The surface that this nanobody covers is a patchwork of loops, adjoining helices and a little strand, with exposed backbone, hydrophobic side chains and several lysines. It belongs to a helix-hairpin-helix domain-containing protein from an Ignavibacteria bacterium.

Target sequence: MAASEDSLKSLKVIPAEDTNTELVFEVIDINTASKEQLTGLPGVGESTAEKIISYRNNNKFRKAEDIMNVKGIGKKKFGKMKNFIKTE

Starting nanobody: QVQLVESGGGSVQAGGSLRLSCAASGSISNIRIMGWYRQAPGKQRELVAAINFLGSTKYADFVKGRFTISRDNAKNTVYLQMNSLKPEDTAVYYCKATASTDDPDYDNYEYWGQGTQVTVSS

Structure prediction before any mutation:
């Protein structure tokens, strides 16, 4: 019984659909955060975190909205992460 | 690709304690949040406690210091120590893991355990 319930819930990837339940733990400084810290942001995996770091090596983020200059981070993703990021 | 196995549920008298465990296995490197939710019959599933990969914690207001979430990164396991249990804590308790993703269609991936029953008698 428990094994078949586990295979439906535990073994399968269940993509998150409800962004209204995002937990706010800590606000991330996007100019200084490590790659690991950046992956704590909604919609930011390892590849996107590397793009953020690459961008900031050449361009300081002056305000939170500047994260949208990173390829792959548009208005929708910014809206989801805006409460979790800062520039100072 | 993440498997979550809960344990530690059971029946106790009011005022008693239980410790829930949730062991994660599989592709666990991108898990950023683990936590516990509960659902009583006829009620919505609700957050109990969560811990992120940096060690920061969040608790529902009804916990009021009675429960403590912790993790053992070496074992990829989170625990919920539940003290001063009340009959209203009776529910199925579910472990949840939230993993980061670069997929443009998703904010993250969620994985749920099968649930473990906690029953508190008056």
């Amino acid at each position: 019984m428990a094994a078949s319930e586990d295979s439906l819930k535990s073994l399968k990837v269940i993509p998150a659909e409800d962004t209204n339940t995002e937990l706010v733990f800590e606000v991330i400084d996007i100019n200084t955060a490590s790659k690991e810290q950046l992956t704590g942001l909604p919609g930011v995996g390892e590849s996107t975190a590397e793009k953020i770091i690459s961008y900031r090596n050449n361009n300081k983020f002056r305000k939170a909205e500047d994260i949208m200059n990173v390829k792959g981070i548009g208005k929708k993703k910014f809206g989801k992460m805006k409460n979790f990021i800062k520039t100072e | 690709q993440v498997q979550l196995v809960e344990s530690g549920g059971g029946s106790v008298q009011a005022g008693g304690s239980l410790r829930l465990s949730c062991a994660a296995s599989g592709s666990i490197s991108n898990i950023r949040i683990m936590g516990w939710y509960r659902q009583a019959p006829g009620k919505q599933r609700e957050l109990v406690a969560a811990i992120n990969f940096l060690g920061s914690t969040k608790y529902a207001d009804f916990v009021k210091g009675r429960f403590t979430i912790s993790r053992d990164n070496a074992k990829n396991t989170v625990y919920l120590q539940m003290n001063s249990l009340k009959p209203e804590d009776t529910a199925v308790y579910y472990c949840k893991a939230t993993a980061s993703t670069d997929d443009p269609d998703y904010d993250n991936y969620e994985y749920w355990g099968q649930g473990t029953q906690v029953t508190v008698s008056s």

Every structure and outcome here is predicted, and none comes from measurement. Numbering runs sequentially along each chain, and residues are the nanobody's unless assigned to the target. Each mutant is built on, and compared with, the best design so far.

What does Lys58Ile/Asp102Glu/Tyr109Trp do to the starting design?

Predicted affinity is far lower, and no reliable pose emerges. In CDR3, Asp102 ordinarily hydrogen-bonds to the target backbone from Gly45 to Thr48, where glutamate may be too long. In CDR2, isoleucine cannot reproduce Lys58's hydrogen bond to target Val24. Tyr109 has no steady contact to lose.

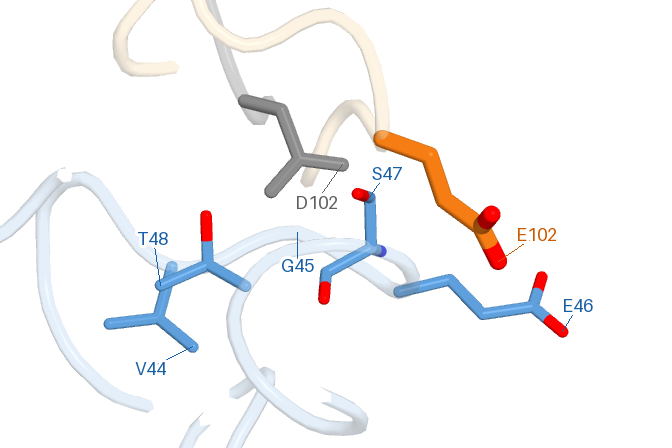
Asp102Glu is overlaid on the earlier pose, with the old side chain gray, the new one orange and target Val44 to Thr48 blue. Here and below, any dashes link polar atoms that lie close in one sampled model; the discussion ignores those that don't recur across predictions.

How does Arg32Ser/Asp102Asn/Tyr106Lys fare?

It is much less likely to bind, by the model, and its placement is uncertain. Asparagine keeps Asp102's size but drops a charge that suits the backbone NH groups at the start of a helix. Serine may also forfeit Arg32's packing against target Thr39 and Gly40, while Tyr106 only grazes target Gly43.

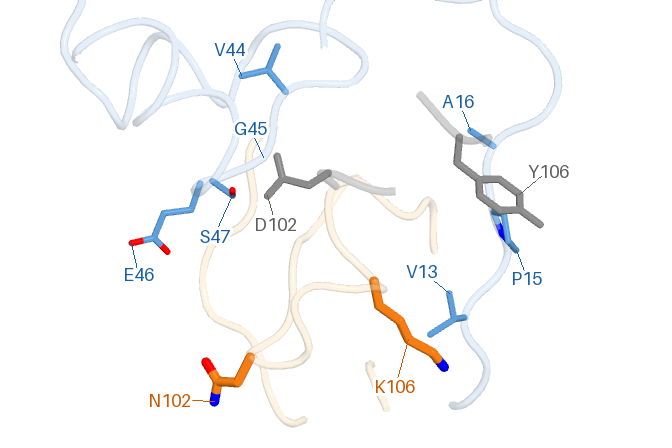
Asp102Asn and Tyr106Lys are overlaid on the earlier pose near target Val13, Pro15 and Val44 to Ser47.

What about Ile33Val/Asp102Asn/Glu110Leu?

This mutant badly underperforms in silico, with no dependable pose. The lost charge at 102 is again a suspect. However, valine also shortens a CDR1 side chain resting on target Phe25, and leucine replaces a glutamate that skims target Val13 to Pro15.

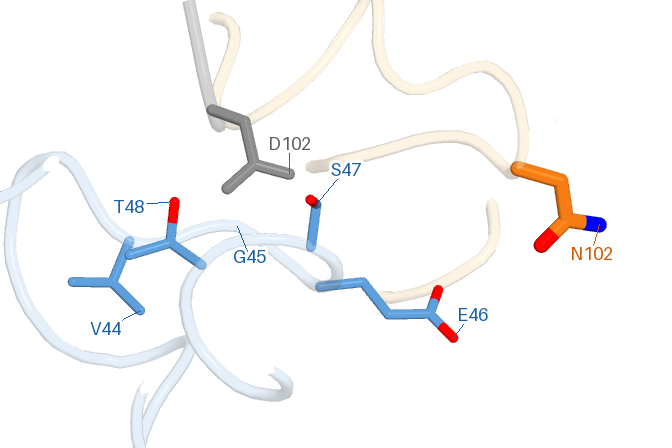
Asp102Asn is superimposed on the earlier pose beside target Val44 to Thr48.

What happens with Ser56Asp/Glu110Tyr/Tyr111Phe?

It is predicted to bind far worse and cannot be placed with confidence. Ser56 hydrogen-bonds to target Glu26, which an aspartate would probably repel. Glu110 and Tyr111 make little or no contact beforehand, but their replacements may contribute.

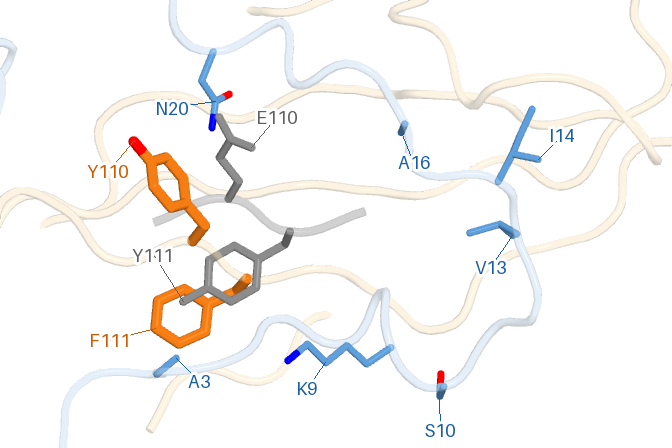
Glu110Tyr and Tyr111Phe appear with target Lys9, Ser10, Val13 and Ile14.

How does Leu54Phe/Asp107Phe/Asn108Trp compare?

Predicted affinity is higher, and this becomes the best design so far. Phe107 gives up a salt bridge to target Lys80 but keeps the backbone hydrogen bond to target Gly43 and lies against target Pro42, Lys76, Lys77 and Lys80. Trp108 reaches target Asn20 and Pro42, where asparagine makes no lasting contact, and Phe54 touches target Glu36 as well as Gln37.

Proline rings and the hydrocarbon stems of lysines suit aromatic partners, so the added packing plausibly outweighs a few contacts lost as the pose shifts. No single replacement can take the credit.

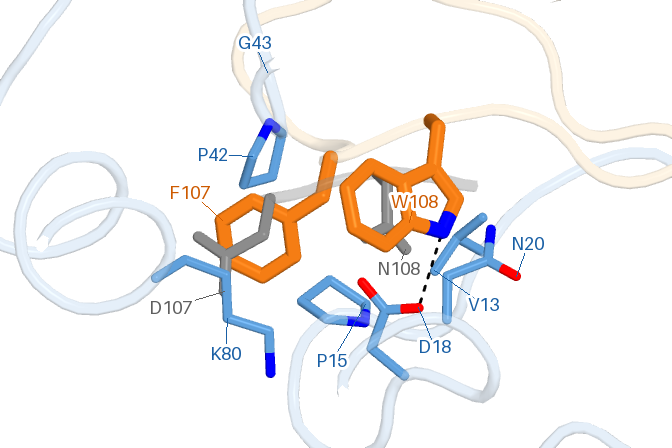
Asp107Phe and Asn108Trp are shown with target Asn20, Pro42, Gly43 and Lys80.

What follows when Ala50Phe/Asn52Ile/Thr101Tyr is added?

The mutant is far less likely to bind, by the model, and has no trustworthy pose. Isoleucine cannot keep Asn52's hydrogen bond to target Glu26, and phenylalanine may crowd the spot where Ala50 brushes target Leu23 and Phe25. Thr101 bonds to target Gly45 through its backbone, which a bulky tyrosine might displace.

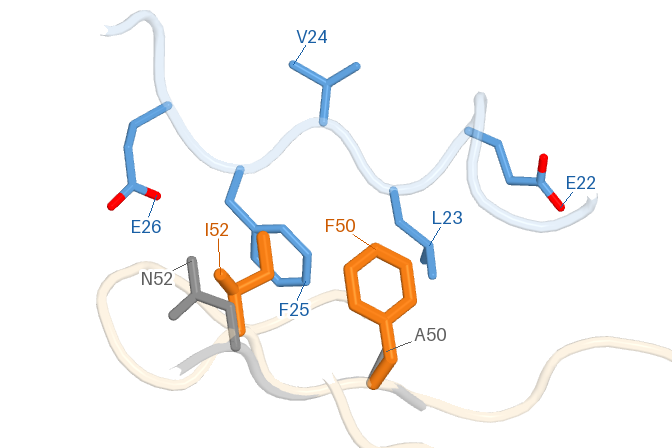
Asn52Ile and Ala50Phe are laid onto the earlier pose along target Glu22 to Glu26.

What is the effect of Thr98Arg/Ser100Thr/Asp102Leu?

Predicted affinity is much lower, with no convincing pose. Leucine's side chain can make none of Asp102's hydrogen bonds, a likely cause. Extra bulk at Thr98, close to target Asn20, or at Ser100, against target Thr39, could add to the damage.

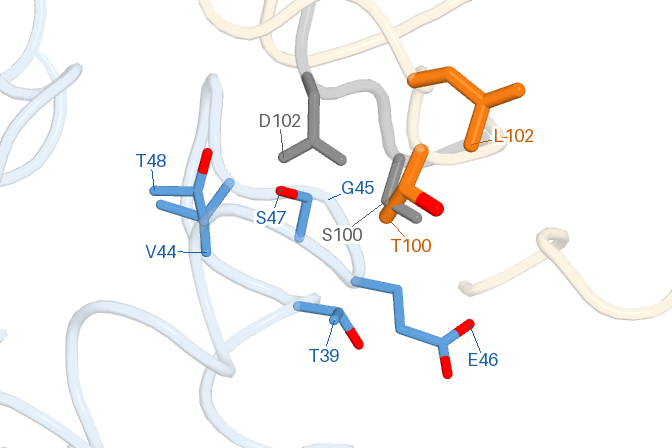
Asp102Leu and Ser100Thr are overlaid on the earlier pose near target Thr39 and Val44 to Thr48.

How does Phe53His/Asp102Ser/Phe107Leu turn out?

It underperforms by a wide margin in silico, and its position is unresolved. Serine probably cannot span Asp102's hydrogen-bond network, and leucine offers the target's Pro42 and lysines less surface than Phe107. Histidine also alters a contact with target Glu36.

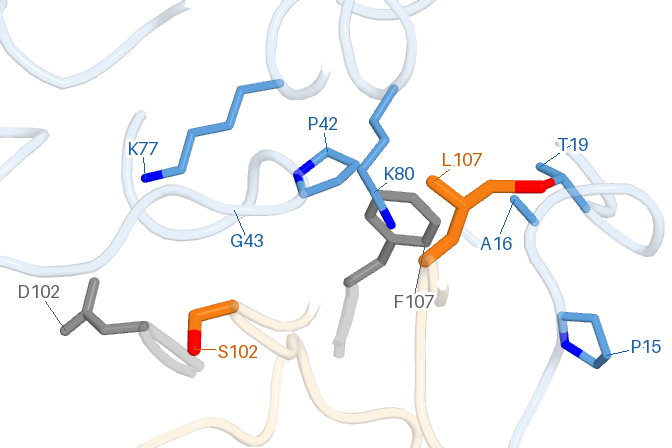
Phe107Leu and Asp102Ser are drawn with target Pro42, Gly43, Lys77 and Lys80.

And Asn52Glu/Phe53His/Tyr111Trp?

This one is predicted to bind worse. Glu52 still touches target Phe25, but positions 52 and 56 both lose their hydrogen bonds to target Glu26, suggesting charge repulsion. His53 lets go of target Glu36, while Trp111 keeps tyrosine's contact with target Leu11. New hydrogen bonds to the target backbone elsewhere apparently do not compensate.

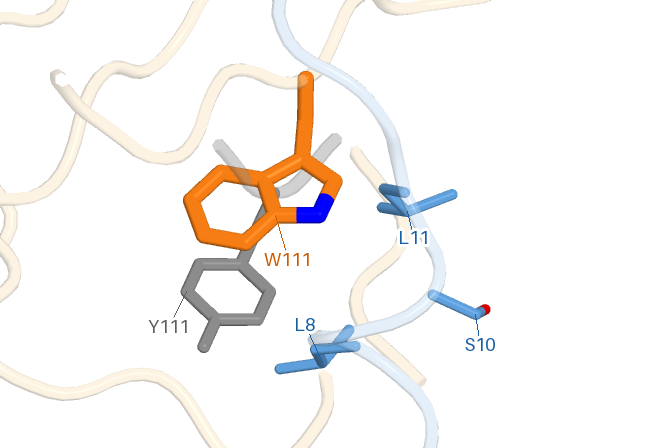
Tyr111Trp is shown near target Leu8, Ser10 and Leu11.

What comes of Asp103Gly/Asp105Gly/Phe107Ser?

By the model, binding is much less likely, and no clear pose is found. Neither aspartate steadily touches the target, but two glycines could loosen CDR3. Serine also removes the ring that lies against the target's Pro42 and lysines.

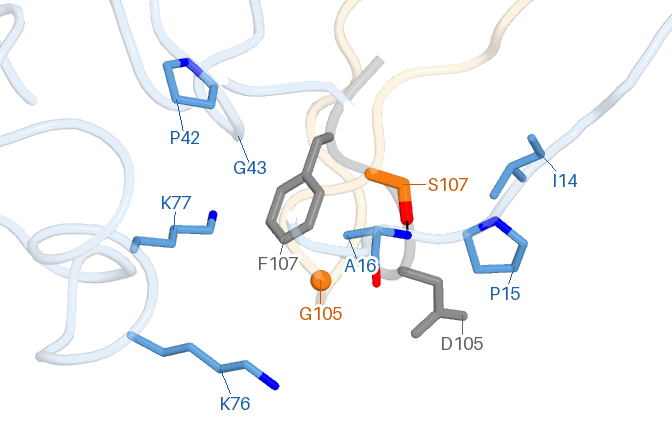
Phe107Ser and Asp105Gly appear with target Pro15, Pro42, Lys76 and Lys77.

What does Tyr111Asp do alone?

It outperforms the best design so far in silico and is carried forward. Asp111 abandons tyrosine's contact with target Leu11. Elsewhere, Asp102 regains a hydrogen bond to the backbone of target Glu46, while Ile33 leaves target Leu23 and Phe107 leaves target Pro42. These mixed changes do not clearly explain the gain.

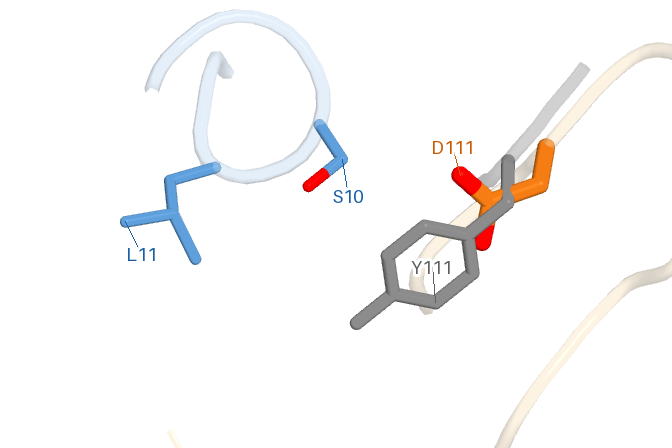
Tyr111Asp is shown beside target Ser10 and Leu11.

How does Thr98Ile fare by itself?

Predicted affinity is far lower. Whereas threonine just brushes target Asn20, isoleucine settles against target Leu23, and the pose shifts. Ile33 and Ser56 come off target Phe25, and Lys58 loses its hydrogen bond to target Val24. One new hydrophobic contact seems to cost several established ones.

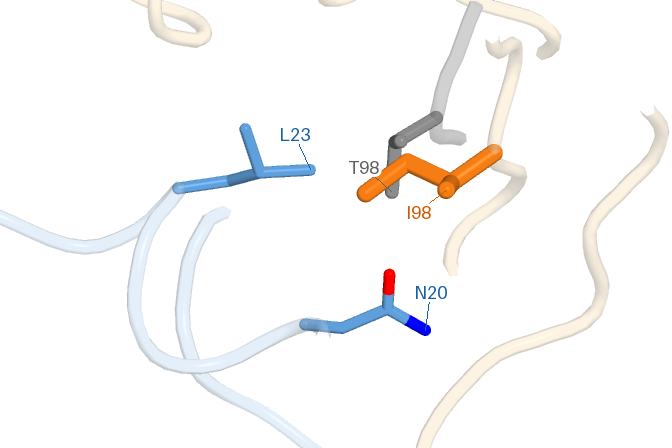
Thr98Ile is drawn with target Asn20 and Leu23.

What about the combination Ser56Met/Thr98Ile/Glu110Asn?

It is predicted to bind much worse and lacks a reliable pose. Thr98Ile is already unfavorable alone. This mutant also removes Ser56's hydroxyl, a partner of target Glu26, and shortens Glu110, which now rests on target Ile14.

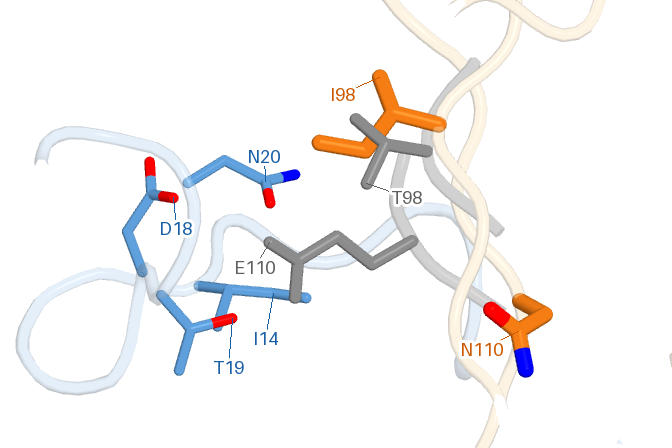
Glu110Asn and Thr98Ile are overlaid on the earlier pose near target Ile14, Asp18 and Asn20.

What does Ser56Met do on its own?

It underperforms in silico. Methionine lies against target Phe25 and Glu26 but loses serine's hydrogen bond to the latter, and Asn52 loses its own too. Bonds from Lys96 to target Asn20 and from Asp102 to target Glu46 also disappear. A small hydrogen-bond donor appears to suit position 56.

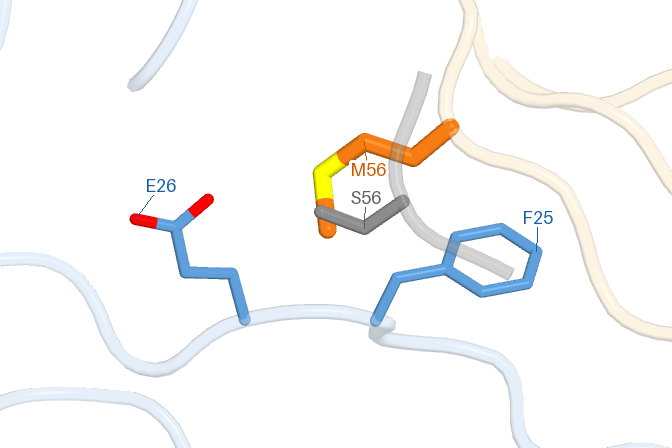
Ser56Met is shown against target Phe25 and Glu26.

And Glu110Asn alone?

The mutant is far less likely to bind, by the model, with no well-defined pose. Glu110 sits near the like charge of target Asp18, so neutralizing it might be expected to help. The shorter side chain may miss target Ile14, but the contacts do not account for so large a drop.

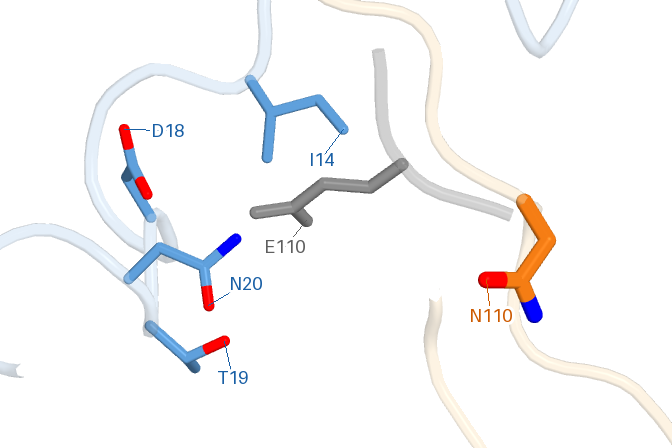
Glu110Asn is laid onto the earlier pose beside target Ile14 and Asp18 to Asn20.

What results from Ile28Thr/Phe53Ile/Ala99Lys?

It is predicted to bind better, and all three replacements are kept. None of the new side chains steadily touches the target, and position 53 gives up target Glu36. As the pose shifts, Phe107 recovers target Pro42 and Lys96 loses its bond to target Asn20. The benefit may be indirect, and the contacts leave its source unclear.

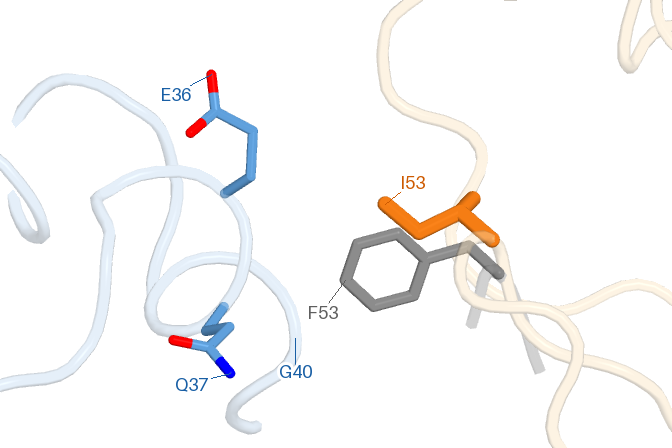
Phe53Ile appears with target Glu36, Gln37 and Gly40.

The best design overall carries Ile28Thr/Phe53Ile/Leu54Phe/Ala99Lys/Asp107Phe/Asn108Trp/Tyr111Asp. Its predicted affinity is far higher than the starting nanobody's, although its interface is modelled with only moderate confidence.

Final nanobody: QVQLVESGGGSVQAGGSLRLSCAASGSTSNIRIMGWYRQAPGKQRELVAAINIFGSTKYADFVKGRFTISRDNAKNTVYLQMNSLKPEDTAVYYCKATKSTDDPDYFWYEDWGQGTQVTVSS

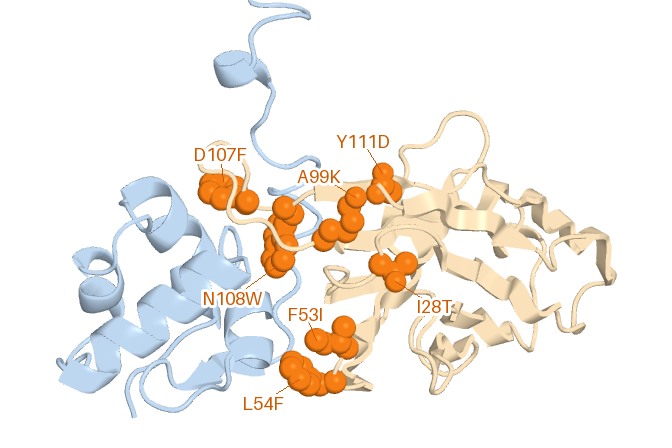
The whole final complex shows the target in pale blue and the nanobody in pale orange, with side chains that differ from the start as orange spheres.

What, then, does this target want from a binder?

The predictions favor a short, negatively charged side chain at 102, facing the target backbone from Gly45 to Thr48. Every mutant lacking Asp102 is predicted to bind far worse, though each carries other replacements too. Around target Val24 to Glu26, they favor hydrophobic Ile33 and the hydrogen-bond donors Asn52, Ser56 and Lys58. They also favor a set of aromatics, introduced together: Phe54 against target Glu36 and Gln37, and Phe107 and Trp108 around target Pro42, with Phe107 reaching the target's lysines.

Single replacements support keeping Thr98 and Glu110, despite their modest contacts, and choosing aspartate over tyrosine at 111. The predictions argue against acidic side chains facing target Glu26, extra bulk at 98, and trading established hydrogen bonds at 52, 56 or 102 for hydrophobic packing.